# Reading the interface between a nanobody and a fungal phosphatase

The starting design is a 116-residue nanobody that rests its three CDR loops and part of its framework against helices and loops of a Ser/Thr protein phosphatase from Sordariomycetes. All structures and outcomes here are computed rather than measured, so real binding may differ.

Target, possibly a single domain: MDLTPTRVISHLLRHHGIPMVVAGELVLNYYNVPRVCHDIEICVPQSCSLEAARLLCSTSLFEPCQLDQQALDNYTEYKRGLPRVRTTDWVNPPQAAVILPASLYGLDPIEKVLVPPVSGPNIHMSKELAHLERRDMTSLPLPRLAPFLRGLAQRYLDSQDDMAMIAVEQLVDGLNLDEAWVQRNLAGSSPALFALVMKQVANKASRIDYVSDNKVTCFIGHQAEADAVRLIPGFE

Starting nanobody: EVQLVESGGGLVQAGGSLGLSCSASGLTSEILMVGWYRQAPGKQREFVARIRRNGDTRYADTVKGRFTISRDNAKNTVYLQMNSLKPEDTAVYYCSSILPGMESYWGQGTLVTVSS

A model of the two together, with the target as the first chain:
Amino acid sequence: MDLTPTRVISHLLRHHGIPMVVAGELVLNYYNVPRVCHDIEICVPQSCSLEAARLLCSTSLFEPCQLDQQALDNYTEYKRGLPRVRTTDWVNPPQAAVILPASLYGLDPIEKVLVPPVSGPNIHMSKELAHLERRDMTSLPLPRLAPFLRGLAQRYLDSQDDMAMIAVEQLVDGLNLDEAWVQRNLAGSSPALFALVMKQVANKASRIDYVSDNKVTCFIGHQAEADAVRLIPGFE
Amino acid sequence: EVQLVESGGGLVQAGGSLGLSCSASGLTSEILMVGWYRQAPGKQREFVARIRRNGDTRYADTVKGRFTISRDNAKNTVYLQMNSLKPEDTAVYYCSSILPGMESYWGQGTLVTVSS
Repeated sequence: MDLTPTRVISHLLRHHGIPMVVAGELVLNYYNVPRVCHDIEICVPQSCSLEAARLLCSTSLFEPCQLDQQALDNYTEYKRGLPRVRTTDWVNPPQAAVILPASLYGLDPIEKVLVPPVSGPNIHMSKELAHLERRDMTSLPLPRLAPFLRGLAQRYLDSQDDMAMIAVEQLVDGLNLDEAWVQRNLAGSSPALFALVMKQVANKASRIDYVSDNKVTCFIGHQAEADAVRLIPGFE
Repeated sequence: EVQLVESGGGLVQAGGSLGLSCSASGLTSEILMVGWYRQAPGKQREFVARIRRNGDTRYADTVKGRFTISRDNAKNTVYLQMNSLKPEDTAVYYCSSILPGMESYWGQGTLVTVSS
């Protein structure tokens, strides 16, 4: 995975005063979920979605890109109708990005959901991003875990979006979330949302894959790793 | 390599029944969700039914009460029982599966023709 297109998007939008937060598979990888990354996913305020796409395409770096209707599947249906761009010839193969309203996943207002700036040389990163430069990742506007997970859970409750529910399950497993975390971070949420996430915590062992060697959760091999992922900025 | 193979398609009279199956091979992890989709000539592919690893099911409104999705975890096979078939159900039926990395796999499709 190469962060350069994502960092270019972040720079362009910031320069023009458009708030953004990264979402999607990259954020799941950041929180130790072993996703394959497809489109770059960028959340902006709903009023800015078309402006953000137009701005990116006003450069020589991006062009409009339609999602192929014939290639739609379970994980891409939520992208239907959203603004989409792709890199031009400076990235090979081309990298697509989709622009989402932050309100779609409860990430509004964006300034209240960002991981605080981190300093120092010892920033923990998930194994899914171990091949990347820490500064490149921490320079991106990333959502804190609690708002990100809460927004996905709420989307499932509102629309029965199975992709959102799978993402919630995977965050619980990627970070070995426990009842204490749910109590601290979700006690103020609706009873339905609290119960939904607590059920996923209770079911961690049932999701361990008999094909892999992971033993703590389906995504965590041993306890030292389970302890380390709690140090990822944004976990709290 | 993960491969999905649909079977059970064919020609059936309106009001009749047909069972489809989707068998998976080459798995390196458990499948999180299996869905059935269909595409009639000249139309977009549409959702029919899906079953999650935990057994939860969902159906398109157009097939509720007539179609049943089920799974046999020991055989890595998902079934779609289609009852009370209508000419509008004529389509190529595809299964799709999603693995933990959200890699999606599709079968080649099986044709179901419902004659009046």

Numbering runs sequentially along each chain, without an antibody scheme. In CDR2, R50 and R58 both form salt bridges with target D162. Binder M33, Y37 and I98 gather around target N74. In CDR3, the backbones of P100 and G101 hydrogen-bond to target Q170 and V36, respectively. Each variant is compared with the baseline, the best design so far, which is initially this one.

## 1. R50->P

R50->P in CDR2 brings a large predicted loss. The arginine pairs with target D162, whereas the variant cannot be placed reliably on the target. Proline removes the positive charge and restricts the backbone, and either could matter.

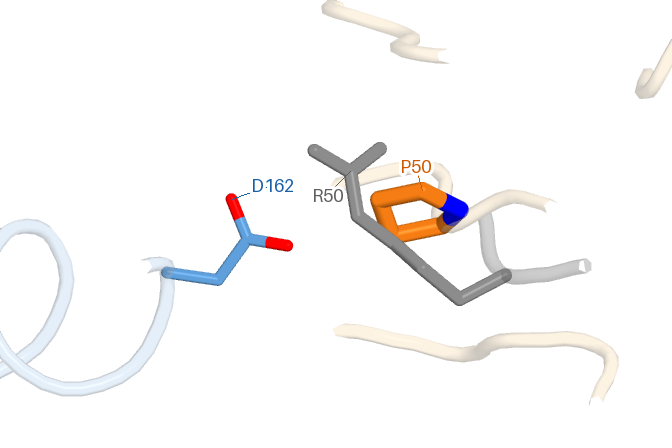
Binder R50->P beside target D162, with the old side chain gray, the new one orange and target residues blue. In every panel, a dashed line is a polar contact in that particular model; some don't hold up in repeat predictions, and the text doesn't count them.

## 2. M33->K and P100->W

With M33->K in CDR1 and P100->W in CDR3, the modelled interaction gets much weaker. Binder M33 originally lies against target N74 and D162, and binder P100 against target F219. No dependable arrangement emerges for the variant. Burying a charge or inserting a bulky ring might be responsible, but the two cannot be separated.

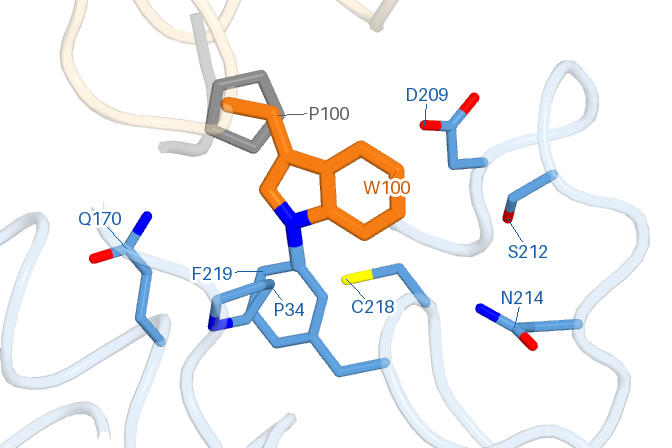
Binder P100->W among target residues including P34, Q170 and F219.

## 3. T57->I and P100->E

Pairing T57->I in CDR2 with P100->E gives a large predicted loss and leaves the binding position uncertain. Binder T57 has no consistent target contact. Glutamate at position 100 would put a charge where proline meets the aromatic target F219, a plausible penalty, though an indirect effect of position 57 remains possible.

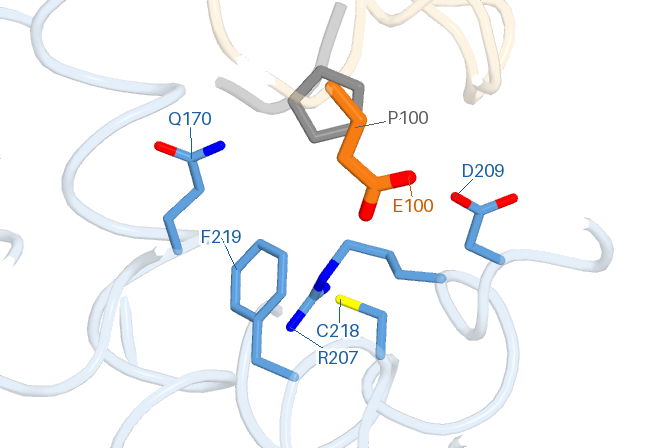
Binder P100->E near target residues including Q170, D209 and F219.

## 4. S29->G and M102->Y

The modelled interaction weakens sharply with S29->G in CDR1 and M102->Y in CDR3. In the baseline, S29 only grazes target D209 and V211, while M102 fits against target R35 and M163. The variant has no trustworthy placement. Perhaps a rigid ring fits poorly where methionine can bend, or glycine loosens CDR1.

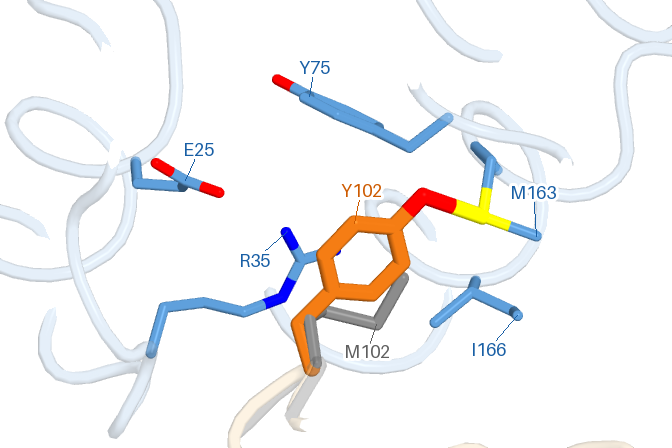
Binder M102->Y with target residues including R35, Y75 and M163.

## 5. P100->S and G101->D

Two adjacent mutations, P100->S and G101->D, produce a large predicted loss. The original pair makes backbone hydrogen bonds to target Q170 and V36, and the new contacts cannot be read with confidence. Losing both proline's rigidity and glycine's freedom to turn may reshape the loop that presents those bonds.

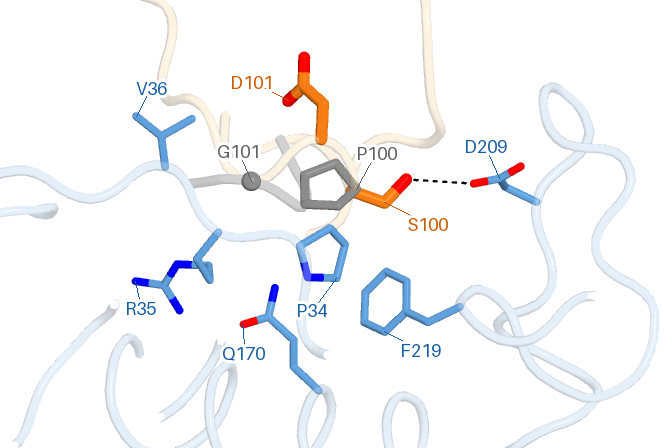
Binder P100->S and G101->D near target residues including V36, Q170 and F219.

## 6. R58->S and S104->D

R58->S in CDR2 with S104->D in CDR3 leaves the modelled interaction essentially unchanged. Position 58 gives up its salt bridge to target D162 and its hydrogen bond to the target Q160 backbone. Binder D104 still leans on target Y75 but sits near the like-charged target D73. The contacts do not explain why this costs so little, and the variant is not kept.

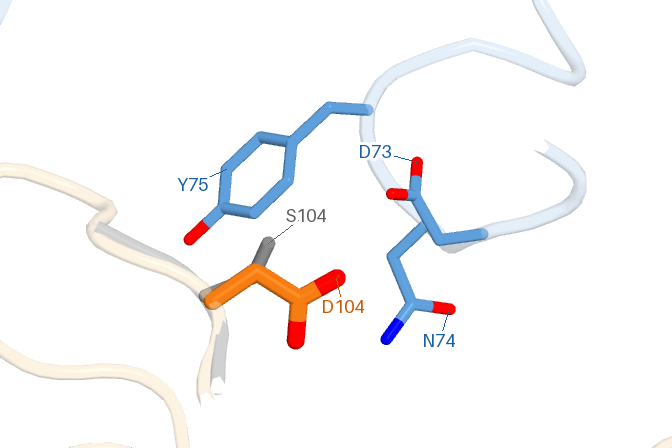
Binder S104->D beside target D73, N74 and Y75.

## 7. I98->K

On its own, I98->K in CDR3 causes a predicted loss. Isoleucine rests against target N74, while the lysine variant finds no convincing fit. This spot probably suits a compact nonpolar side chain better than a long, charged one.

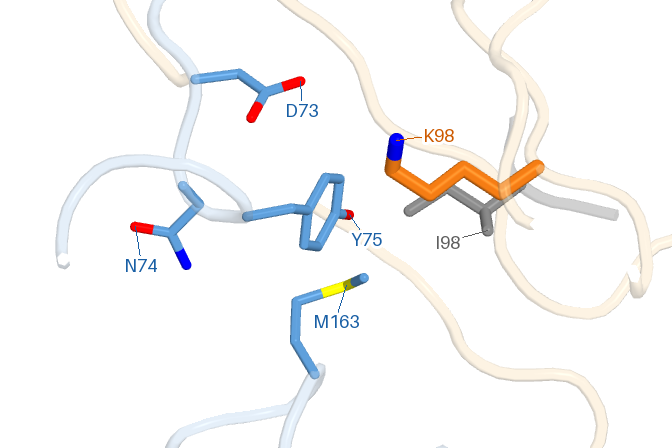
Binder I98->K with target D73, N74, Y75 and M163.

## 8. L32->Q and R52->E

A large predicted loss follows L32->Q in CDR1 and R52->E in CDR2. Both original residues make only light contact: L32 with target I166 and Q170, and R52 with a target patch including D162 and E169. The variant's placement is unresolved, but glutamate could repel those acids, and glutamine may suit the nonpolar I166 poorly.

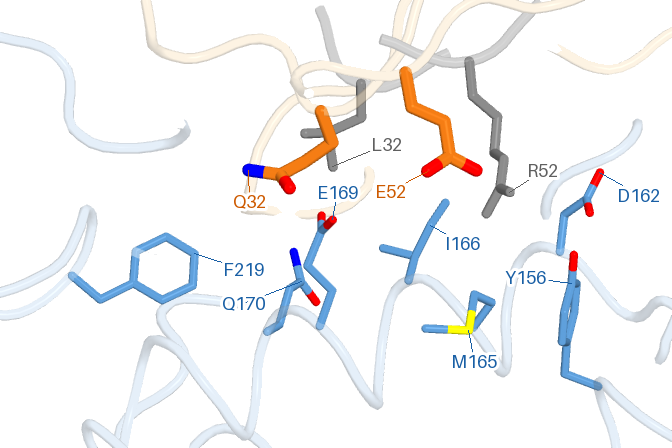
Binder R52->E and L32->Q facing target residues including D162, I166 and E169.

## 9. T28->I and E103->A

Combining T28->I in CDR1 with E103->A in CDR3 makes the modelled interaction far weaker, with no reliable geometry to inspect. Binder T28 merely brushes target V211, whereas binder E103 lies against target V36. Even a charged side chain can pack through its carbon atoms, so alanine may be too short, although neither mutation is tested alone.

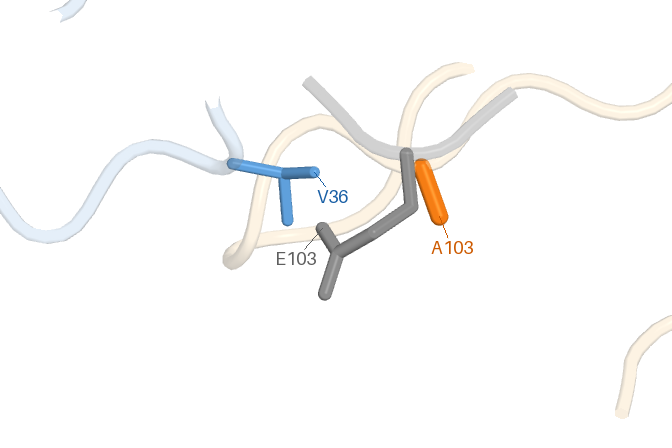
Binder E103->A beside target V36.

## 10. L32->I

L32->I yields a predicted gain. Leucine only skims target I166 and Q170, but isoleucine settles against I166. Moving the branch closer to the backbone apparently improves the nonpolar fit without adding size. This variant becomes the baseline.

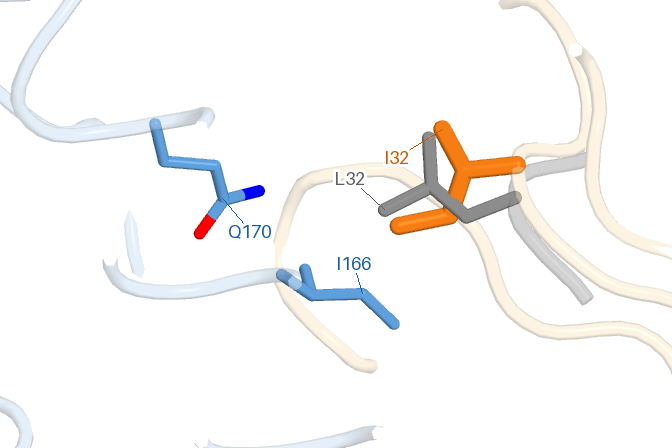
Binder L32->I beside target I166 and Q170.

## 11. T28->S and R50->F

The modelled interaction gets weaker with T28->S and R50->F. Position 28 keeps its faint contact with target V211. Phenylalanine still touches target D162 but cannot form the salt bridge, which is the likelier cause. Among other shifts, binder I32 loses its packing against target I166. The baseline stays.

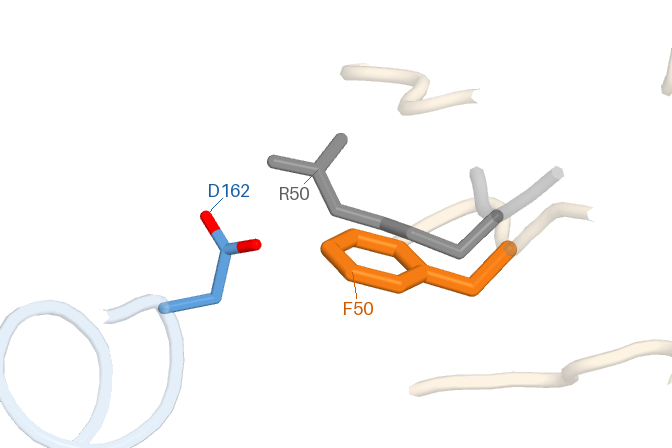
Binder R50->F beside target D162.

## 12. V34->T and M102->G

Together, V34->T in CDR1 and M102->G deliver a large predicted gain. Position 34 has no consistent target contact before or after. Position 102 trades packing against target R35, M163 and I166 for a backbone hydrogen bond to target Y75.

Elsewhere, framework Q44 and W106 reach target Q69 and D73, respectively, while binder P100 loses contact with target F219. Removing the side chain may let the nanobody seat differently, which would fit the poor result of the variant carrying tyrosine here. However, T34 could also contribute indirectly. Both mutations join the baseline.

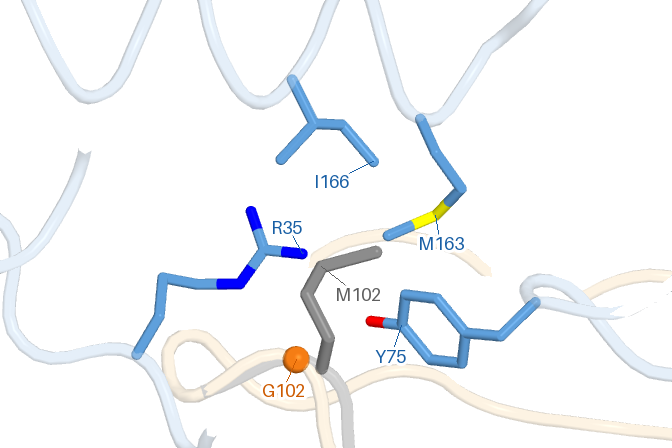
Binder M102->G among target R35, Y75, M163 and I166.

## 13. E30->K and R50->S

E30->K in CDR1 plus R50->S results in a predicted loss. Lysine removes a like-charge encounter with target D209 but finds no steady partner. Serine hydrogen-bonds to target D162 in place of the salt bridge. Binder D56 gains a salt bridge to target K199, while binder Q44 loses its bond to target Q69. Every variant lacking R50 fares worse, suggesting that its charge pairing matters. Neither mutation is kept.

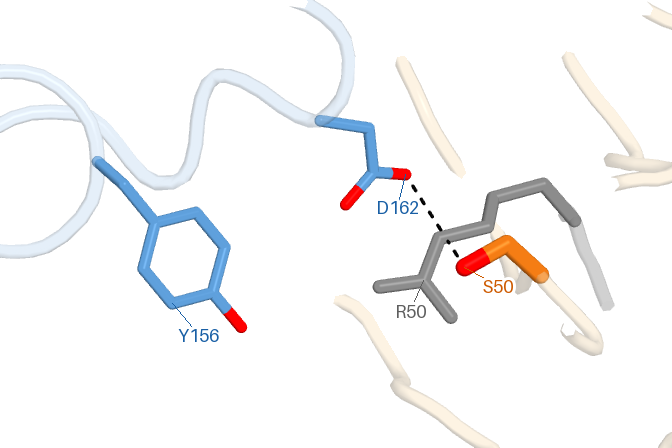
Binder R50->S near target Y156 and D162.

## 14. R53->Y and P100->L

With R53->Y in CDR2 and P100->L, the modelled interaction gets stronger. Tyrosine keeps the contact with target R207, without setting two positive charges together, and adds one with target Y210. Leucine retains the backbone hydrogen bond to target Q170 and nestles against target V211 and F219. Proline is thus dispensable here, and a medium nonpolar side chain seems to suit the patch, though either mutation could supply the gain. Both are carried forward.

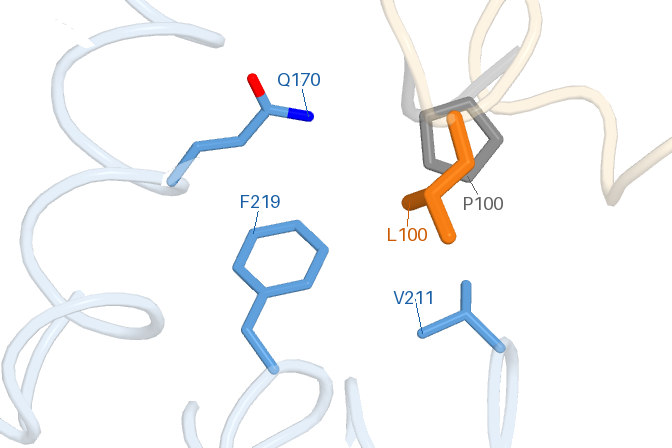
Binder P100->L with target Q170, V211 and F219.

## What this target wants from a binder

The best design carries L32->I, V34->T, R53->Y, P100->L and M102->G. It shows a large predicted gain over the start, with a confidently modelled interface.

Final nanobody: EVQLVESGGGLVQAGGSLGLSCSASGLTSEIIMTGWYRQAPGKQREFVARIRYNGDTRYADTVKGRFTISRDNAKNTVYLQMNSLKPEDTAVYYCSSILLGGESYWGQGTLVTVSS

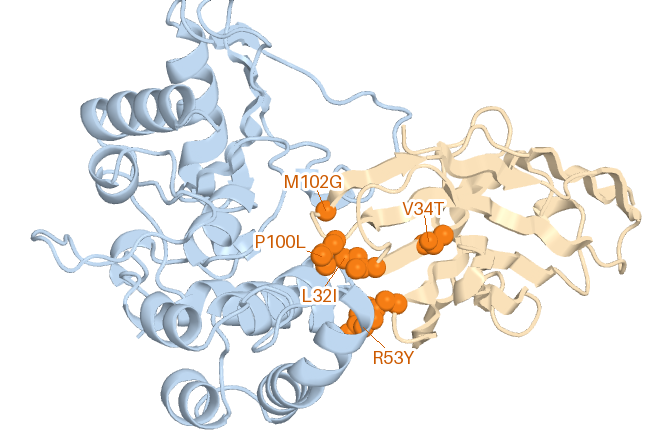
The final complex, with the target pale blue, the binder pale orange and side chains that differ from the start as orange spheres.

The predictions favor positive charge facing the target's acidic helix residues: binder R50 at D162 and binder R52 at E169. Binder R58 also pairs with D162 but appears more replaceable. They favor nonpolar or aromatic packing nearby, with binder I32 on target I166, I98 on target N74 and M163, L100 on target V211 and F219, and Y53 on target R207 and Y210.

In CDR3, the favored design uses backbone hydrogen bonds from positions 100, 101 and 102 to target Q170, V36 and Y75, with glycine at the last two positions and E103 resting on target V36. The predictions argue against replacing binder R50 or placing lysine at 98. More tentatively, because these mutations come in pairs, they discourage acids at 52, 100 and 101, large rings at 100 and 102, and alanine at 103.